Researcher: The target is a nucleotide modification associated domain-containing protein: MAKTDYEIHRHESSIGDGYIGIVEWTENYEESTPRFFGTMYVTCEYAPGVVMYAELDEYFADRDDMLKYVEDFIRREYI

The starting design is a 74-residue minibinder: HRILRERIRYPVEYEDPDGNPTLGAIRERLYLDDQGRLRRRTDRVGIPKSVFESASPEQQESARRLIERFPRRR

In silico complex, binder last:
Amino acid sequence: MAKTDYEIHRHESSIGDGYIGIVEWTENYEESTPRFFGTMYVTCEYAPGVVMYAELDEYFADRDDMLKYVEDFIRREYI
Amino acid sequence: HRILRERIRYPVEYEDPDGNPTLGAIRERLYLDDQGRLRRRTDRVGIPKSVFESASPEQQESARRLIERFPRRR
């Protein structure tokens, strides 16, 4: 199986109330648990130009677990 | 996880990922993750300086409010 460790993945979702959550990341499978490394972003329609962002550097079994964590983190920390 | 230390710098000017001057706030947290490893996370909120300076007073206030609420603690 050929998979590049440097492919940048992106996911965007509407969080509600004018907030959009975005995560961009790379996946590394060198360790027994995959490492997801990148950046989480949040924008708000009520404050154009304002961006909130944080680093993502965490281990998850798969992308679904990572995306759930990111959404929960954004809702908890920025909304 | 367990937060051990938190520092907030506001107001601050910093470069965004694209190199643009940005007005905002920076939050640094030192924490223990679920596996007991010591980790550090830096969060940022901001608006490009050029965008802020060209914005209406109402838009400037909206940006300031959002930035001042950051990071909000629960």
């Amino acid at each position: 199986m050929a998979k590049t460790d440097y492919e940048i993945h992106r996911h965007e979702s509407s969080i509600g109330d004018g907030y959009i959550g975005i995560v961009e990341w790379t996946e590394n499978y060198e360790e027994s648990t995959p490492r997801f490394f990148g950046t989480m972003y949040v924008t708000c329609e009520y404050a154009p130009g304002v961006v909130m962002y944080a680093e993502l550097d965490e281990y998850f079994a798969d992308r679904d677990d990572m995306l759930k964590y990111v959404e929960d983190f954004i809702r908890r920390e920025y909304i | 996880h367990r937060i051990l230390r938190e520092r907030i710098r506001y107001p601050v000017e910093y470069e965004d990922p694209d190199g643009n001057p940005t007005l905002g706030a920076i939050r640094e947290r030192l924490y223990l993750d679920d596996q007991g490893r010591l980790r550090r996370r830096t969060d940022r909120v901001g608006i490009p300086k050029s965008v802020f300076e060209s914005a209406s007073p109402e838009q400037q206030e909206s940006a300031r409010r959002l930035i001042e609420r950051f990071p909000r603690r629960r």

Where do they meet?

Modeller: The structures and binding effects here all come from computation, not measurement. The binder's fifth strand pairs with a target strand, through backbone hydrogen bonds from binder Arg44 and Gly46 to target Tyr53 and Val51. Binder Arg27 and Arg29 form salt bridges with target Glu77, while binder Arg39 and Arg41 face the target's acidic Asp57 and Glu58 patch. From the binder's second helix, Leu66 rests against target Cys44, Ala47, Val50 and Met52.

Researcher: Is the binder mutant Leu66 to Ile affinity-enhancing, affinity-reducing or neutral?

Modeller: Affinity-reducing, by prediction. Isoleucine still touches target Cys44 and Met52 but loses Ala47 and Val50, although binder Arg73 gains a hydrogen bond to the backbone of target Ile79. Branching closer to the backbone probably suits this nonpolar patch less well. The starting design remains the parent.

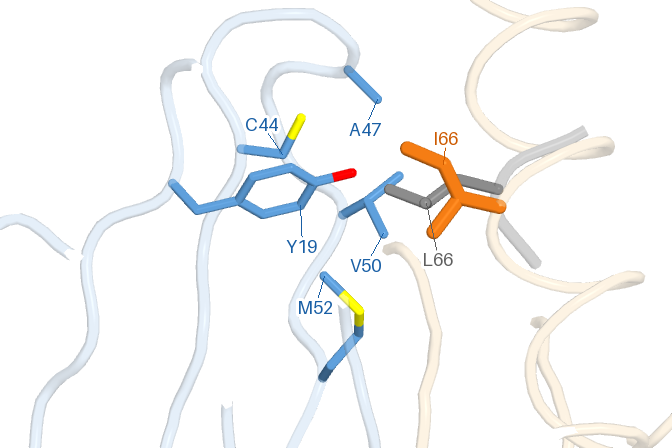
Leu66 to Ile beside target Cys44, Ala47, Val50 and Met52, with the old side chain gray, the new one orange and target residues blue. In every panel, a dashed line is a polar contact in that particular model; some don't hold up in repeat predictions, and the text doesn't count them.

Researcher: True or false: Tyr14 to Ile strengthens binding.

Modeller: False; predicted binding gets far weaker. Tyr14, on the binder's second strand, only grazes target Tyr53, yet the mutant cannot be placed reliably on the target. So slight a contact does not explain the loss; the ring may support the binder's own fold.

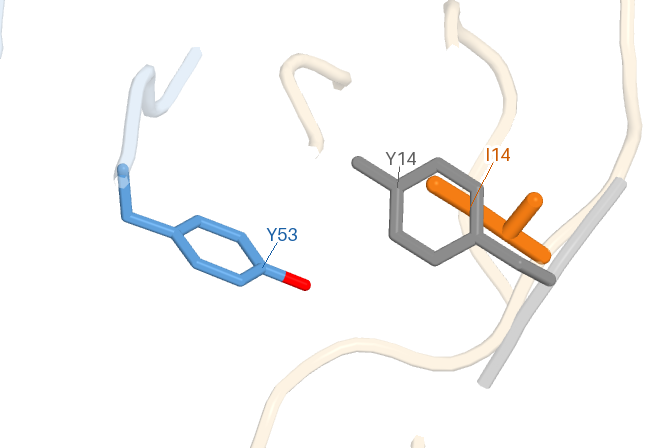
Tyr14 to Ile, overlaid on the parent's pose, near target Tyr53.

Researcher: How does Arg27 to Tyr affect the bound state?

Modeller: The modelled bound state is greatly destabilised. Arginine reaches from the binder's fourth strand to target Glu77, whereas tyrosine gives no dependable arrangement. A rigid, uncharged ring may be a poor match for this acidic spot.

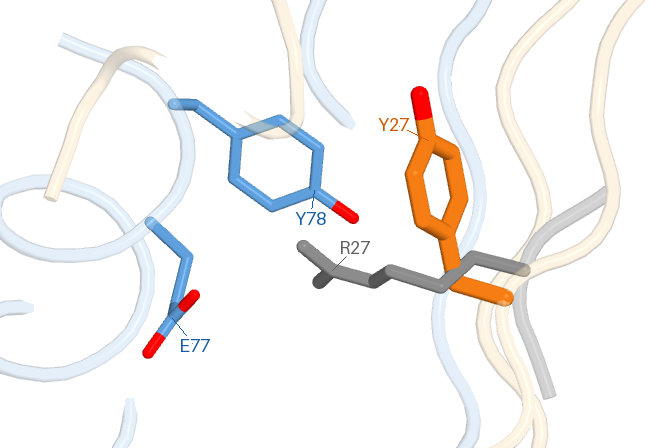
Arg27 to Tyr near target Glu77 and Tyr78.

Researcher: Is binding enhanced by Arg44 to Glu?

Modeller: No, it is predicted to be essentially unaltered, so the parent stays. Packing against target Tyr53 goes, but the backbone hydrogen bond survives, and binder Arg69 gains one to the backbone of target Tyr78. Strand pairing uses main-chain atoms, which may be why a charge reversal is tolerated.

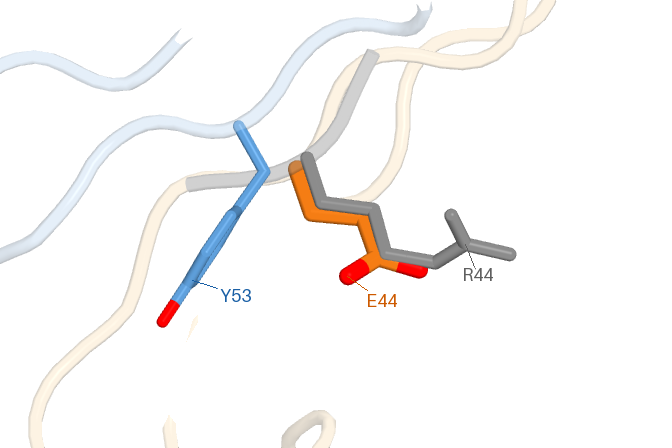
Arg44 to Glu beside target Tyr53.

Researcher: Will the target be bound less tightly after Ile47 to Tyr?

Modeller: Yes, far less tightly in the prediction. On the pairing strand, isoleucine covers Gly49 and Val50 of a target loop. Tyrosine keeps only Val50, though binder Asp16 now touches target Tyr53. The loop seems to suit a compact aliphatic side chain.

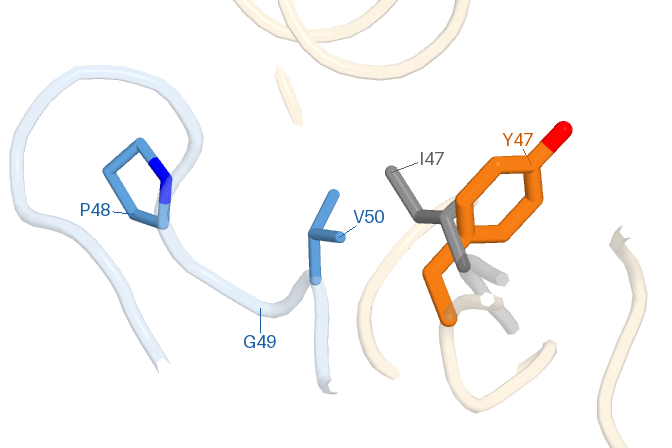
Ile47 to Tyr beside target Pro48, Gly49 and Val50.

Researcher: Classify the effect of Arg39 to Tyr on affinity: enhancing, neutral or detrimental?

Modeller: Severely detrimental, as computed. This fifth-strand arginine bridges to target Asp57 and Glu58 and hydrogen-bonds to the Asp57 backbone. The mutant has no trustworthy placement, plausibly because tyrosine cannot supply that charge pairing.

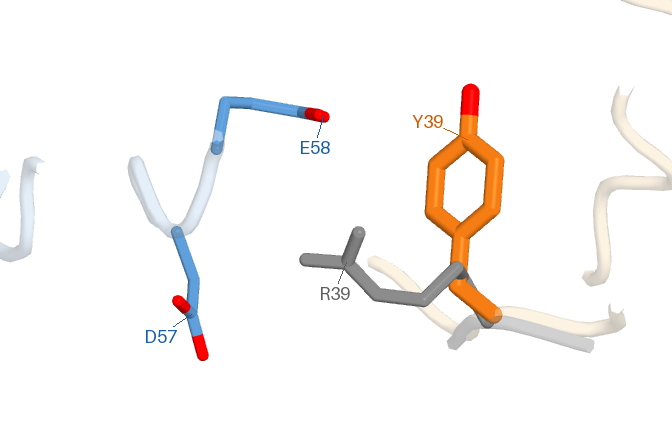
Arg39 to Tyr, overlaid on the parent's pose, near target Asp57 and Glu58.

Researcher: And how would you classify Arg39 to Phe?

Modeller: Strongly affinity-reducing, by prediction. Again no convincing complex emerges. Phenylalanine's side chain offers the two target acids neither charge nor a hydrogen bond donor, which supports the same inference.

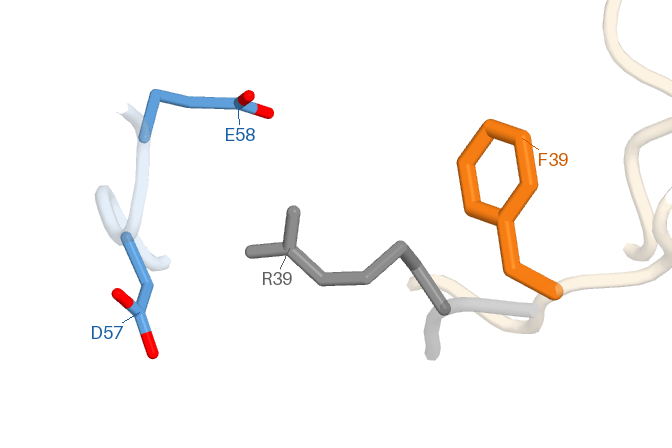
Arg39 to Phe near target Asp57 and Glu58.

Researcher: True or false: Tyr14 to Arg together with Leu66 to Phe strengthens binding.

Modeller: False; binding is expected to get much weaker. The parent's light touch on target Tyr53 and its packing around target Met52 give way to an uncertain placement. Either edit could be responsible.

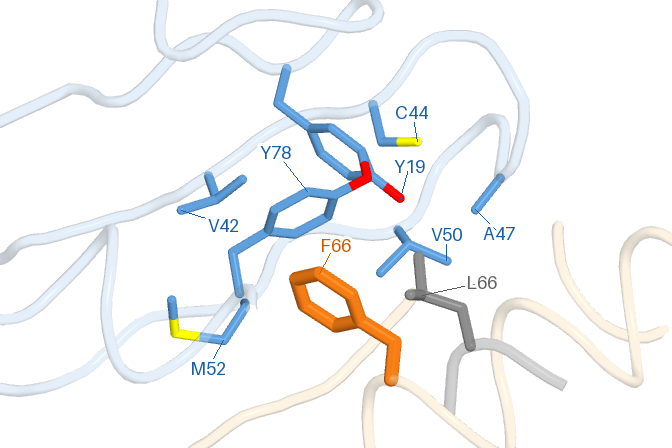
Leu66 to Phe among target Cys44, Ala47, Val50 and Met52.

Researcher: What is the impact of Arg27 to Lys on the bound state?

Modeller: It is about unaltered in the model, and the edit is not kept. Lysine only brushes target Glu77, so that salt bridge appears dispensable. Meanwhile, binder Arg41 trades its bridge to target Glu58 for a hydrogen bond to the backbone of target Glu55.

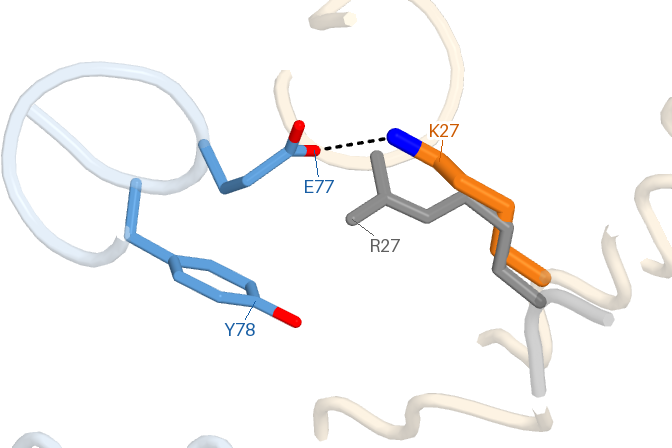
Arg27 to Lys near target Glu77 and Tyr78.

Researcher: Does Ser62 to Phe enhance binding?

Modeller: No, predicted binding is diminished. Serine, on the second helix, skims target Tyr46 and Ala47. Phenylalanine presses against both, and binder Arg41 gains contact with target Glu55. These added contacts do not explain the decline, though the ring may crowd the loop.

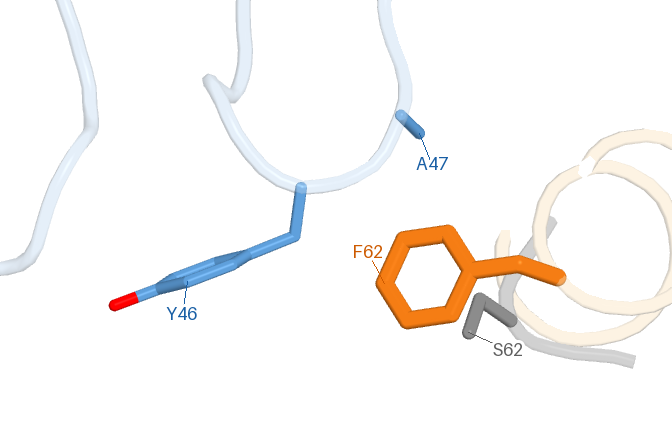
Ser62 to Phe beside target Tyr46 and Ala47.

Researcher: Is the target held less tightly after Gln59 to Asn?

Modeller: No, more tightly, by prediction. Glutamine on the second helix makes no lasting contact, while asparagine lies against target Pro48. The shorter side chain may settle more readily against this loop. This mutant becomes the parent.

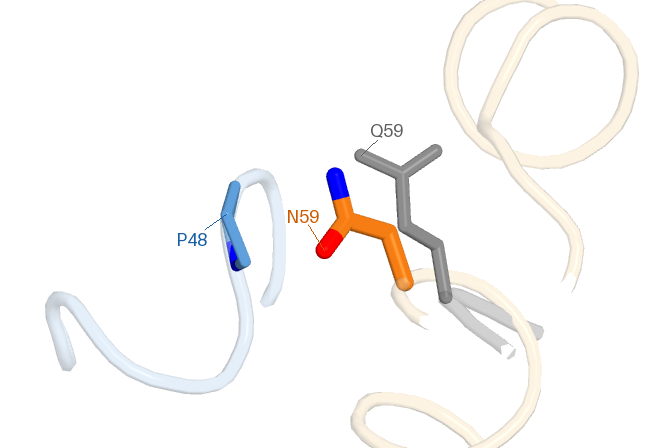
Gln59 to Asn near target Pro48.

Researcher: Is Asp43 to Leu enhancing, neutral or detrimental for affinity?

Modeller: Enhancing, as modelled. On the pairing strand, aspartate touches target Ala54 and hydrogen-bonds to Tyr78, but sits near the like charge of Glu77. Leucine contacts all three plus target Phe73, and binder Ile67 now meets target Val50. Relieving repulsion and covering aromatic surface probably both help. Leu43 is carried forward.

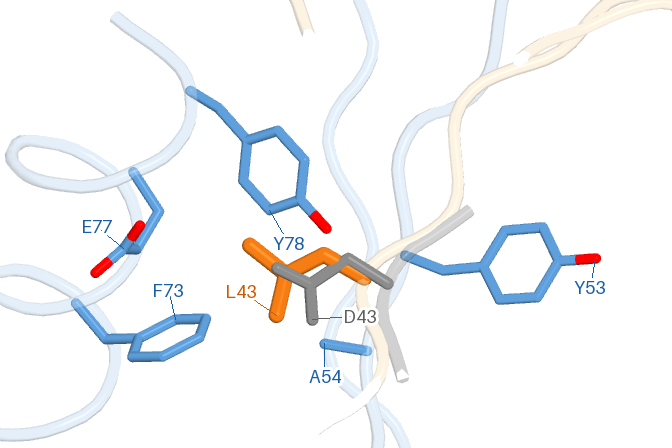
Asp43 to Leu among target Ala54, Phe73, Glu77 and Tyr78.

Researcher: Is Leu43 to Arg affinity-enhancing, affinity-reducing or neutral?

Modeller: Affinity-reducing, in the prediction. Arginine bridges to target Glu77 but gives up Phe73 and Tyr78. Binder Arg27 and Arg29 lose their own bridges to Glu77, and binder Arg39 loses its bridge to target Glu58. The new charge seems to compete with its neighbours while sacrificing nonpolar packing.

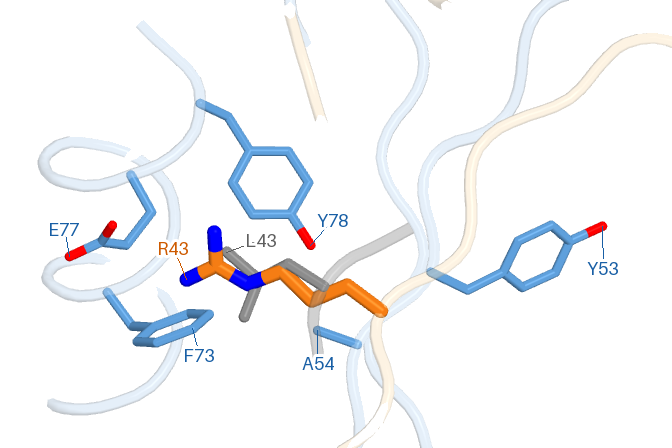
Leu43 to Arg among target Ala54, Phe73, Glu77 and Tyr78.

Researcher: True or false: Arg27 to Ile with Leu43 to Asp strengthens binding.

Modeller: False; computed binding gets weaker. Isoleucine loses the bridge to target Glu77, and aspartate retains only target Ala54. Undoing the helpful leucine is a likely cause, but the isoleucine's share cannot be separated.

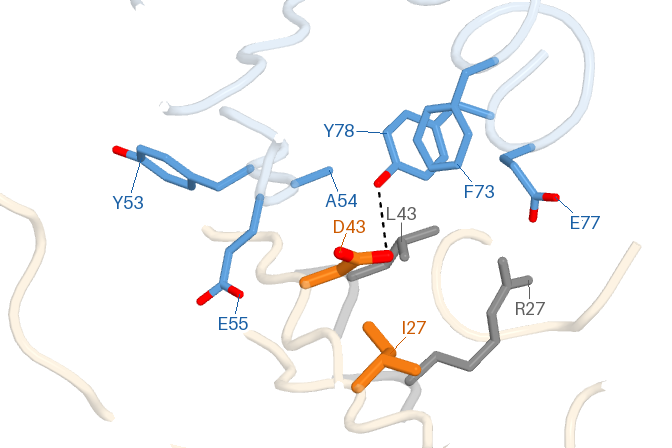
Arg27 to Ile and Leu43 to Asp near target Ala54, Phe73, Glu77 and Tyr78.

Researcher: What do Arg41 to Met and Arg44 to Tyr together do to the bound state?

Modeller: They are predicted to stabilise it. Methionine stays against target Phe73 but drops arginine's polar links to Glu58 and Tyr69. Tyrosine keeps the pairing and packing with target Tyr53 and adds a backbone hydrogen bond to Tyr78. Binder Tyr31 now hydrogen-bonds to target Glu58, while binder Arg27 loses its salt bridge and Leu43 leaves target Ala54. Both edits join the parent, and neither can be credited alone.

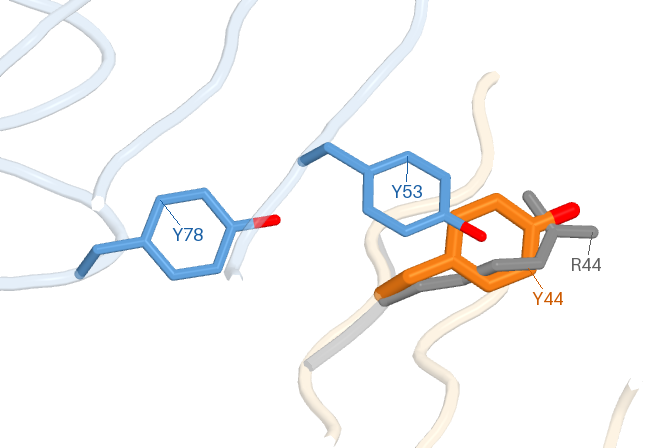
Arg44 to Tyr beside target Tyr53 and Tyr78.

Researcher: Is binding enhanced by Leu43 to Met with Tyr44 to His?

Modeller: No, it is essentially unaltered as computed. Methionine exchanges target Tyr78 for Ala54 while keeping Phe73 and Glu77, and histidine reproduces tyrosine's contacts. They look like workable substitutes, but the parent stays.

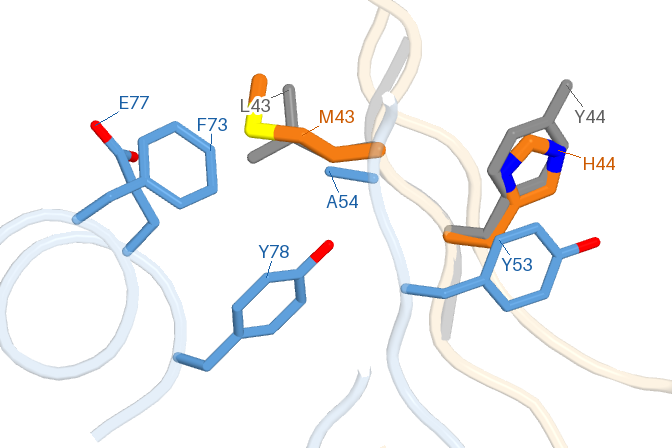
Leu43 to Met and Tyr44 to His near target Tyr53, Ala54, Phe73, Glu77 and Tyr78.

Researcher: Will Tyr44 to His with Ser62 to Ala leave the target bound less tightly?

Modeller: No, about equally tightly, by prediction. Histidine again preserves the contacts. Alanine loses the hydrogen bond that serine now makes to the backbone of target Tyr46, but still touches Ala47, so small size may matter more than that bond. Neither edit is kept.

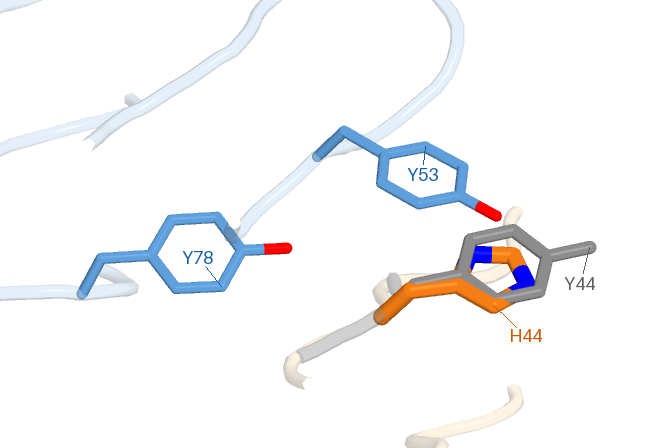
Tyr44 to His beside target Tyr53 and Tyr78.

Researcher: Classify Leu43 to Phe with Ser62 to Met: enhancing, neutral or detrimental?

Modeller: Highly detrimental to predicted affinity. Phenylalanine touches the same residues as leucine, while methionine replaces the hydrogen bond to target Tyr46 with packing. Crowding at binder position 62 would fit the earlier phenylalanine result there, but either edit could contribute.

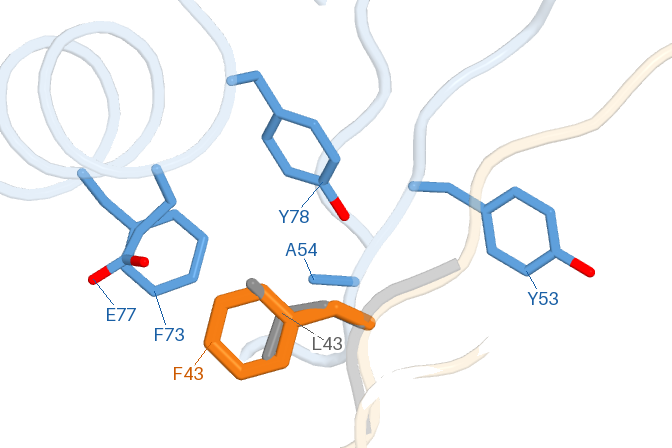
Leu43 to Phe among target Phe73, Glu77 and Tyr78.

Researcher: Does Arg39 to Pro enhance affinity, reduce it or leave it alone?

Modeller: It sharply reduces modelled affinity. Proline loses the links to target Asp57 and Glu58, and binder Tyr31 also lets go of Glu58, although binder Arg27 regains its salt bridge. Lacking a backbone NH, proline may disturb the strand too.

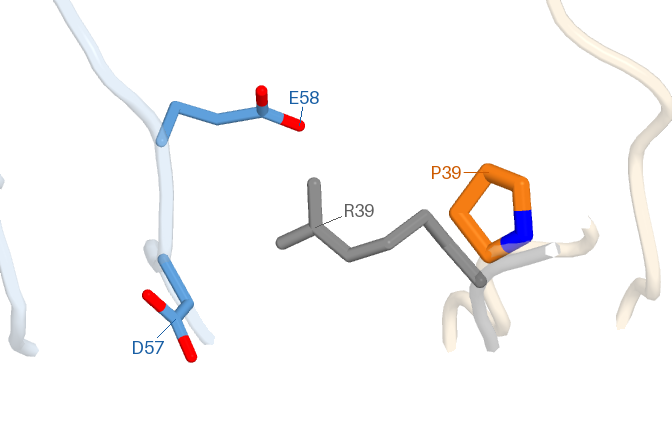
Arg39 to Pro near target Asp57 and Glu58.

Researcher: Which design comes out best overall?

Modeller: The one carrying Gln59 to Asn, Asp43 to Leu, Arg41 to Met and Arg44 to Tyr. It is predicted to bind far better than the start, with a confidently modelled interface: HRILRERIRYPVEYEDPDGNPTLGAIRERLYLDDQGRLRRMTLYVGIPKSVFESASPENQESARRLIERFPRRR

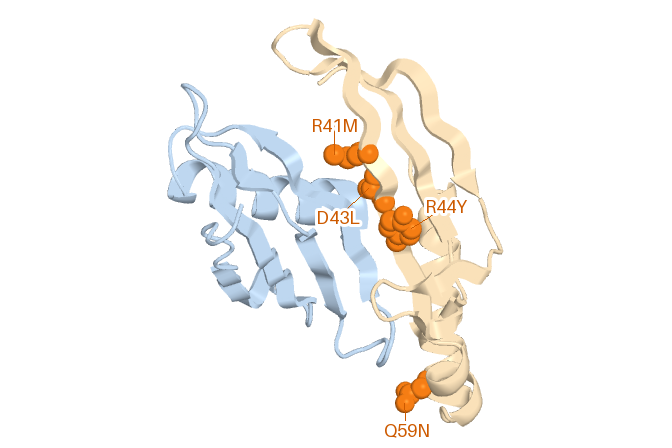
The final complex, with the target pale blue, the binder pale orange and side chains that differ from the start as orange spheres.

Researcher: So what does this target want from a binder?

Modeller: The predictions favor a strand paired with target Val51 and Tyr53, flanked by well-fitted nonpolar side chains. That means binder Ile47 and Leu66 around target Val50, and leucine, or perhaps methionine, at binder position 43 against target Phe73. They also favor binder Arg39 facing target Asp57 and Glu58, Asn59 against target Pro48, and a small residue at binder position 62. Binder Met41 and Tyr44 help as a pair, though position 44 tolerates varied side chains.

They disfavor either charge at binder position 43, aromatics or proline at 39, tyrosine at 27 or 47, bulk at 62 and isoleucine at 66. They also favor keeping binder Tyr14, despite how little of the target it touches.